Side-chain replacements in a minibinder against a Streptomyces serine protease

The target is a serine protease from Streptomyces, possibly a single domain of it.

Target sequence: MTRTAALAATLMVTCLLAPGTTAHAASVDWLSLTVTRPGTDGAGSRAALLLCDPPQGHPKAAEACAELTAVEGDFSRLGDKDTLCTLVYAPVRARAHGSWHGKPVSYDRTFGNACELHAETGDVFALEG

Starting binder sequence: NHIEKIIEKKIAKYLELIEENRELLKKSKSEQLKKIFAFIVKYAKELIAAGPSDEEGVIDLSETVTTLQLIKERILAKQ

Every structure and outcome here comes from computer prediction, with nothing measured in an assay.

1. What happens with F to G at binder position 39? In the starting design, the first baseline, F39 on helix 2 rests against target W30 and S99. The variant is predicted to bind worse. Glycine hardly reaches W30, and the lost aromatic packing may be the cost, although binder I36 picks up target L51.

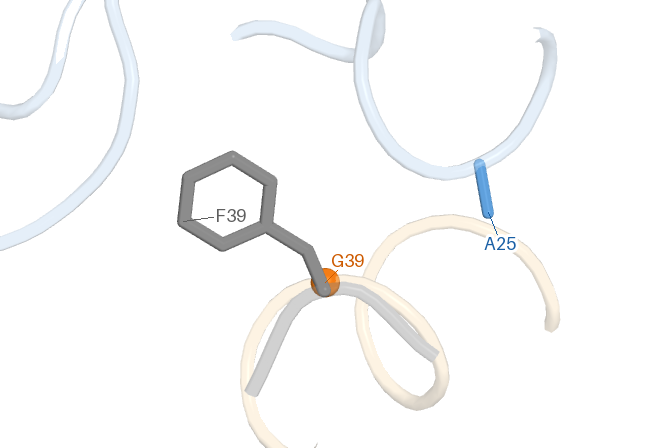
F to G at position 39, shown with target A25; the old side chain is gray, the new one orange and target residues blue. Here and below, any dashes link polar atoms that lie close in one sampled model; the text follows the consensus of the predictions, so the two can differ.

2. How does the binder fare with F to T at position 39 and L to W at position 70? F39 touches target W30 and S99, while L70 on helix 3 lies across target A47, A48 and L49. The modelled interaction gets weaker. The binder docks differently, with T39 on target W30 and W70 against target P54 and Q56. Either replacement could be responsible.

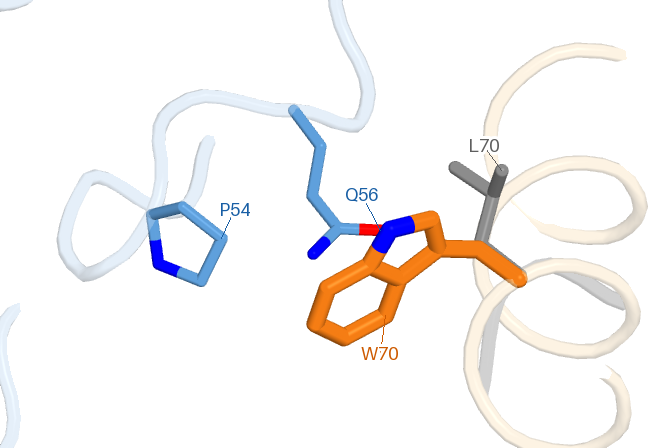
L to W at position 70, with target P54 and Q56.

3. What does L to F at position 70 do alone? The leucine covers the target strand from A47 to L49. This variant is predicted to bind far more weakly. No reliable binding arrangement emerges, so its contacts are unknown. Both residues are hydrophobic, which suggests that shape matters here.

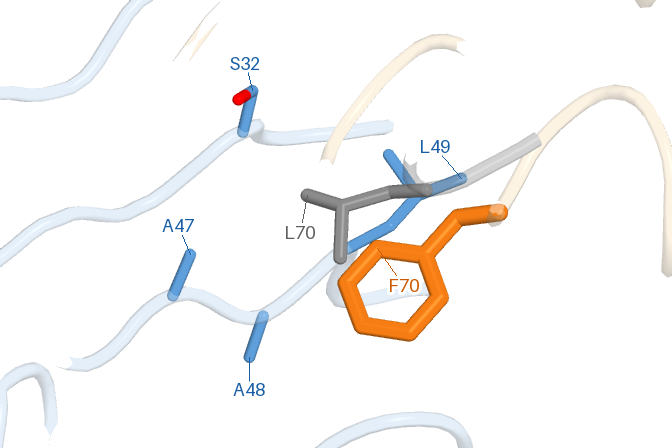
L to F at position 70, with target S32 and A47 to L49.

4. And L to N at position 70, the residue facing target A47, A48 and L49? Predicted binding is much worse, and the binder cannot be placed with confidence. Asparagine is close to leucine in size, but its polar amide is probably a poor partner for this nonpolar patch.

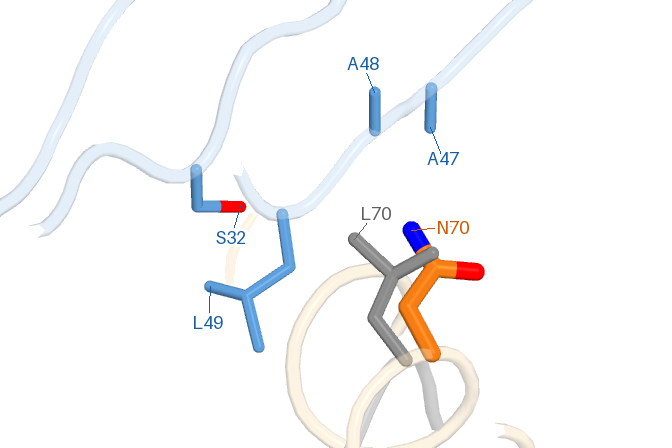
L to N at position 70, overlaid beside target S32 and A47 to L49.

5. What follows from K to R at position 35 with I to M at position 36? On helix 2, K35 hydrogen-bonds to the backbone of target A26 and touches V28, while I36 meets target V28 and W30. The pair is predicted to weaken binding greatly. Both replacements are chemically mild, and with no trustworthy model of the complex, contacts cannot explain the drop.

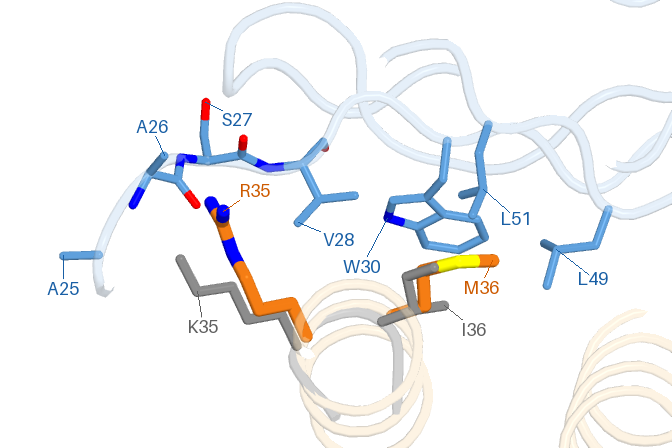
K to R at position 35 and I to M at position 36, with target A26, V28 and W30.

6. How does F to L at position 39 compare with the baseline? The phenylalanine sits against target W30 and S99. With leucine, the binder is predicted to bind more weakly. L39 contacts target V28 instead, and binder Q32 and I36 gain contacts with target Q56 and L51, respectively. These apparently do not make up for the ring in this setting.

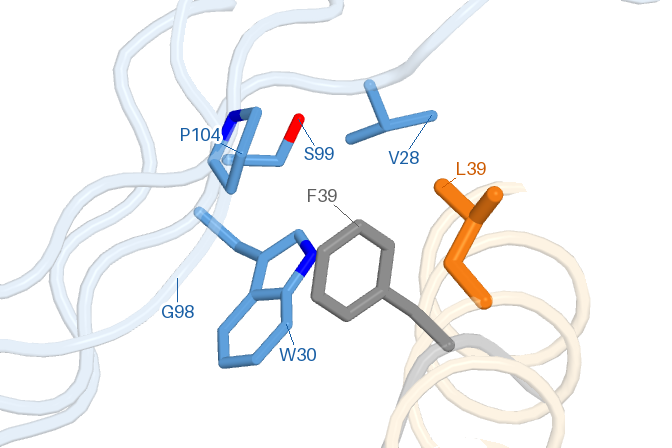
F to L at position 39, with target V28, W30 and S99.

7. What about I to L at position 36 plus R to W at position 74? I36 leans on target V28 and W30, and R74 on helix 3 hydrogen-bonds to the backbone of target L49. The modelled interaction gets much weaker, and the binder's placement is uncertain. Losing the arginine's hydrogen bond may contribute, but the two effects cannot be separated.

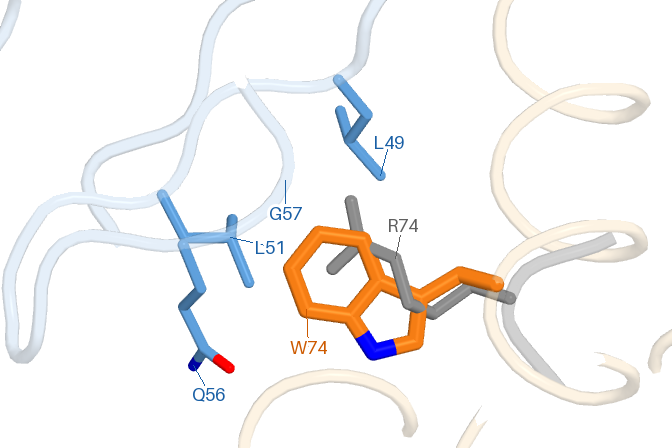
R to W at position 74, with target L49, L51, Q56 and G57.

8. What is the effect of L to K at position 70, where the binder meets target A47 to L49? It is predicted to weaken binding sharply, leaving no dependable docking. Burying a charge against nonpolar residues is likely costly. Together with the phenylalanine and asparagine variants, this suggests a need for both leucine's shape and its hydrophobicity.

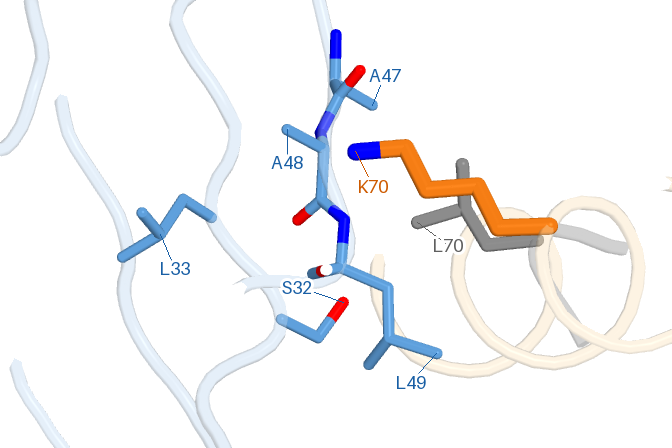
L to K at position 70, overlaid beside target S32, L33 and A47 to L49.

9. What comes of I to L at position 71? This helix 3 isoleucine only grazes target L49. The variant is predicted to bind better and becomes the baseline. L71 packs against L49, plausibly because leucine branches farther from the backbone. Elsewhere, binder E56 forms salt bridges with target R93 and R95, binder I36 reaches target L51, and binder T67 leaves target W30.

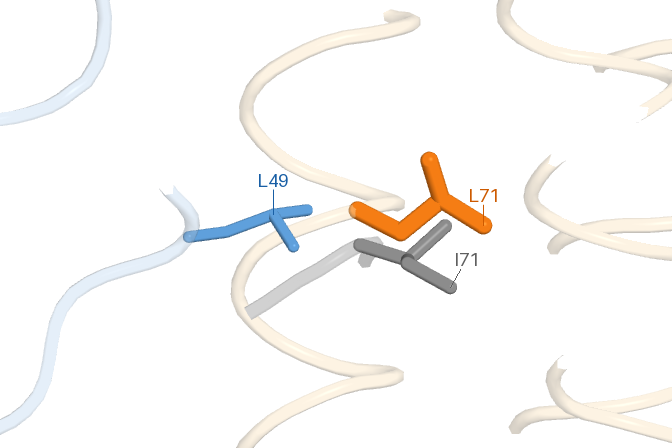
I to L at position 71, with target L49.

10. How do K to W at position 35 and I to Y at position 40 play out? In the baseline, K35 touches target V28 and I40 touches target W30, both from helix 2. The modelled interaction gets weaker. The new rings keep those partners, but the binder shifts and its E56 loses the salt bridge to target R95. Added bulk may be displacing the helix.

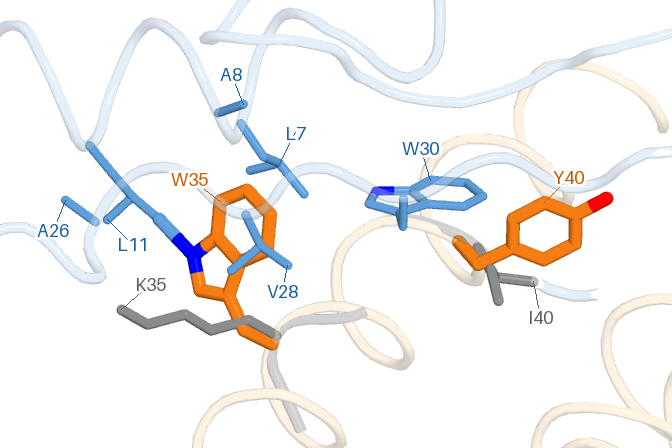
K to W at position 35 and I to Y at position 40, with target A26, V28 and W30.

11. What if I to A at position 36 accompanies F to G at position 39? Both old residues contact target V28 and W30, and I36 also touches target L51. The combination is predicted to strengthen binding, and both replacements join L71 in the baseline. A36 keeps L51, G39 scarcely meets W30, and binder E56 loses its salt bridges but moves clear of the like-charged target D108. Smaller side chains may let helix 2 settle differently, since its Q32 gains packing with target L51 and P54 and a hydrogen bond to the P54 backbone. Glycine alone fares worse in variant 1, so its effect seems to depend on its surroundings.

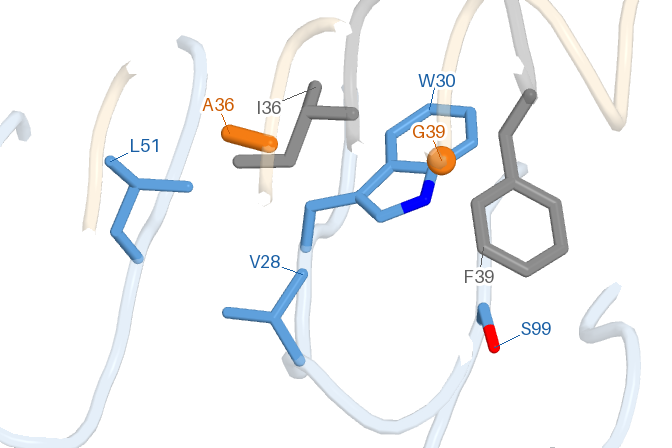
I to A at position 36 and F to G at position 39, with target V28, W30, L51 and S99.

12. Where does G to M at position 39 lead? The glycine makes only a glancing contact with target W30. The variant is predicted to bind far worse. Methionine reaches target W30 and H97, but the binder sits in a different orientation, perhaps because this baseline's arrangement leaves little room for a long side chain there.

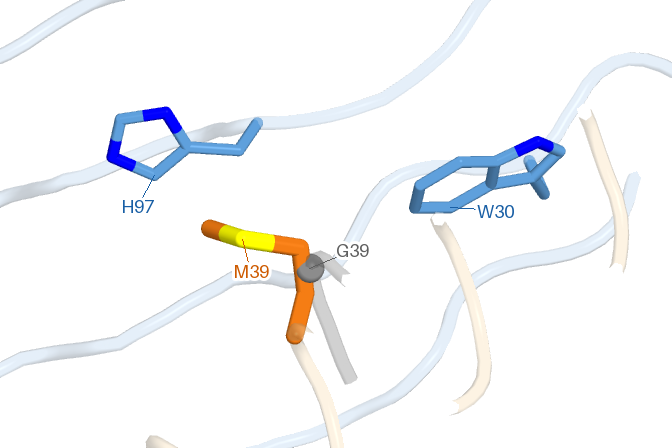
G to M at position 39, with target W30 and H97.

13. What results from I to W at position 40 with Y to F at position 43? Both helix 2 residues rest on target W30, and Y43 also meets target H97. Predicted binding is much weaker. The binder shifts, W40 merely brushes target S32 and L49, and F43 has no consistent partner. Binder E63 and T67 also lose target H97. Disrupted packing around W30 and H97 is a likely cause.

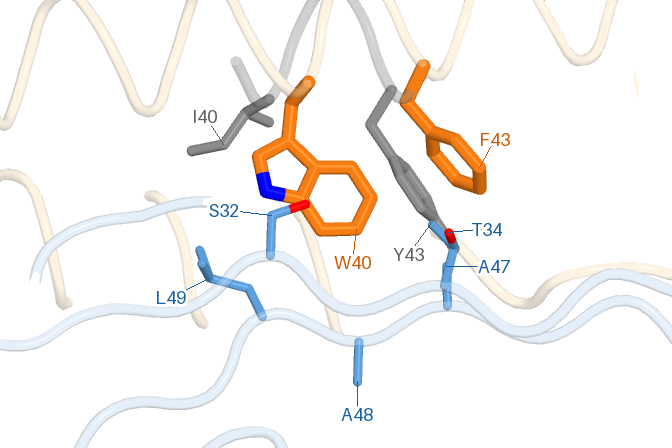
I to W at position 40 and Y to F at position 43, with target S32, T34 and A47 to L49.

14. How does the binder respond to K to Y at position 35 and I to L at position 40? The old residues touch target V28 and W30, respectively. It is predicted to bind more weakly. Both contacts persist, but binder A36 loses target L51, and binder T67 trades its hydrogen bond to target H97 for contact with L49. These indirect changes may account for the result.

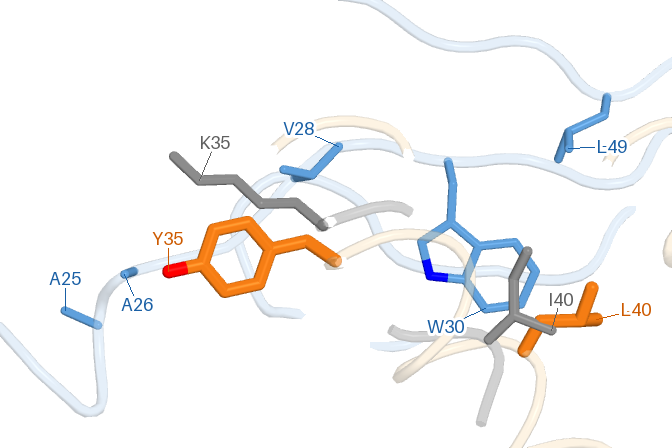
K to Y at position 35 and I to L at position 40, with target V28, W30 and L49.

15. What does A to L at position 36 bring? The alanine touches only target L51. Predicted binding is essentially unchanged, and the baseline keeps alanine. Leucine adds target V28 and W30, while binder Q32 loses its contacts with target L51 and P54, so the gains and losses may cancel.

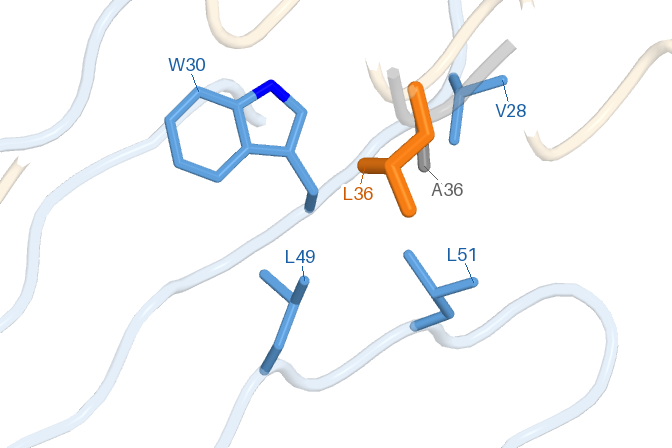
A to L at position 36, with target V28, W30, L49 and L51.

16. What happens with Q to F at position 32 and G to I at position 39? Q32 on helix 2 touches target L51 and hydrogen-bonds to target Q56 and the backbone of D53 and P54, while G39 skims target W30. The modelled interaction gets far weaker. In a shifted complex, F32 lies against target L49, L51, Q56 and G57, and I39 against V28, W30 and L51. Phenylalanine cannot supply the amide's hydrogen bonds, and bulk at position 39 may also interfere.

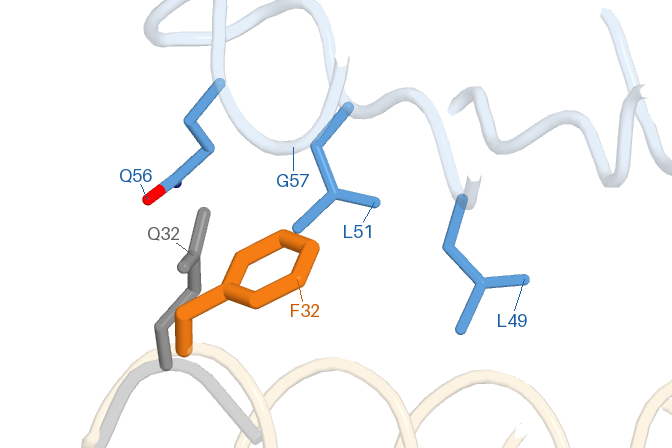
Q to F at position 32, with target L49, L51, Q56 and G57.

17. How about T to L at position 67? This helix 3 threonine contacts target W30 and hydrogen-bonds to target S32 and H97. The replacement is predicted to weaken binding. Leucine touches target S32 and L49, and several contacts elsewhere rearrange. Its lack of a hydroxyl for those hydrogen bonds is a plausible reason.

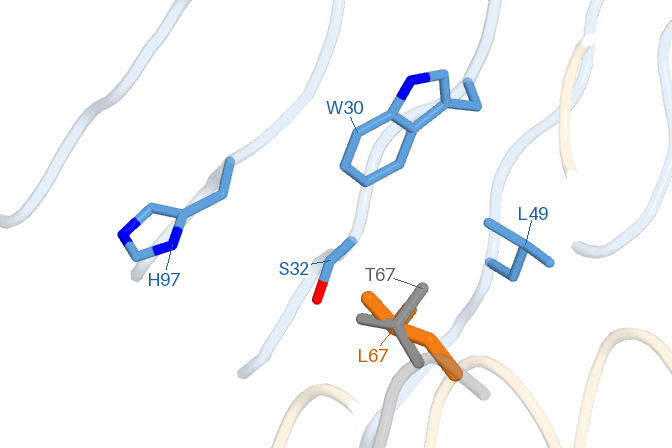
T to L at position 67, with target W30, S32, L49 and H97.

18. What is the effect of K to N at position 78? The lysine, near the end of helix 3, hardly engages target Q56. The variant is predicted to bind more tightly and becomes the baseline. N78 hydrogen-bonds to Q56, probably because its short amide is well placed to pair with the glutamine. Binder E63 also moves from target H97 to a hydrogen bond with T34, which may help.

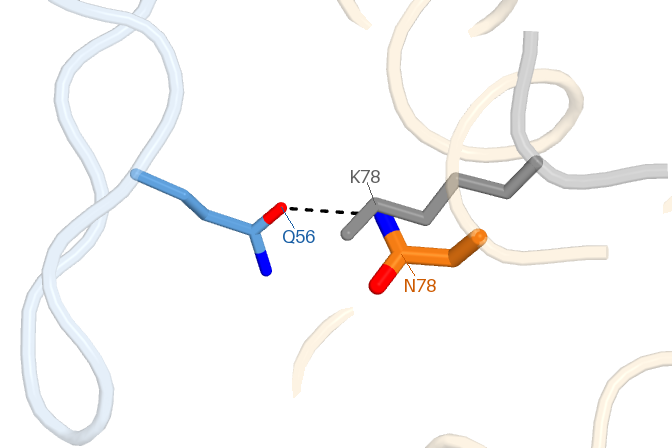
K to N at position 78, with target Q56.

19. What does K to F at position 35 do? The lysine now lies along target A26 and V28. The variant is predicted to bind worse, so lysine stays. Phenylalanine keeps only V28, binder I40 loses target L49, and binder D60 loses its salt bridge to target R95. A flexible lysine may fit this target loop better than a rigid ring.

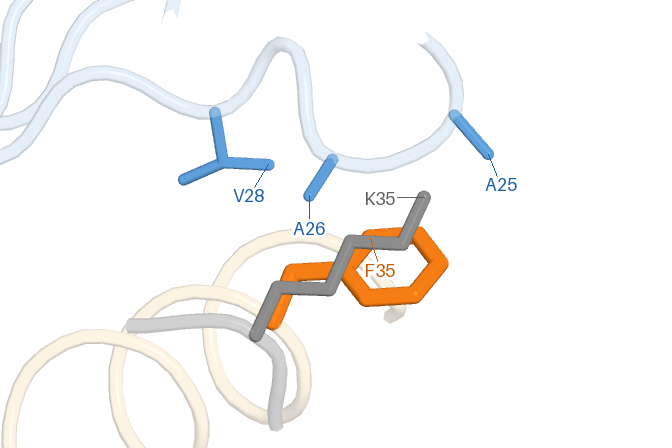
K to F at position 35, with target A25, A26 and V28.

The best design overall is variant 18, which is predicted to bind far better than the start. It carries I to A at position 36, F to G at position 39, I to L at position 71 and K to N at position 78.

Final binder sequence: NHIEKIIEKKIAKYLELIEENRELLKKSKSEQLKKAFAGIVKYAKELIAAGPSDEEGVIDLSETVTTLQLLKERILANQ

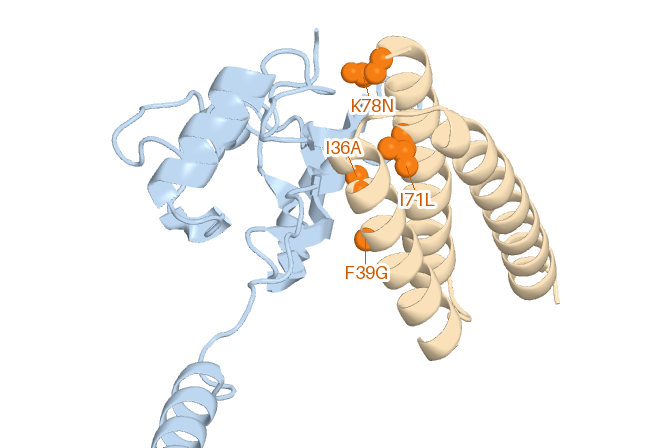
The whole final complex, with the target pale blue, the binder pale orange and side chains that differ from the start as orange spheres.

What does this target want from a binder? On helix 3, the predictions favor leucines at positions 70 and 71 against the target strand around L49, flanked by polar residues. Binder T67 hydrogen-bonds to target S32, and binder R74 and N78 to target Q56. The binder's acidic E56, D60 and E63 pair with target R95, and E56 also with R93, though no variant tests these positions directly.

On helix 2, the predictions favor Q32 for hydrogen bonds to the target loop from C52 to Q56, K35 beside target V28, and I40 and Y43 on target W30. Glycine at position 39 is favored alongside A36 and L71, with leucine at position 36 about equal to alanine.

They disfavor aromatic, polar or charged replacements at position 70, leucine at position 67, rings at position 35, and renewed bulk at position 39 once A36 is in place. Rings at positions 32, 40 and 74 also look unfavorable, although each appears only with a second replacement.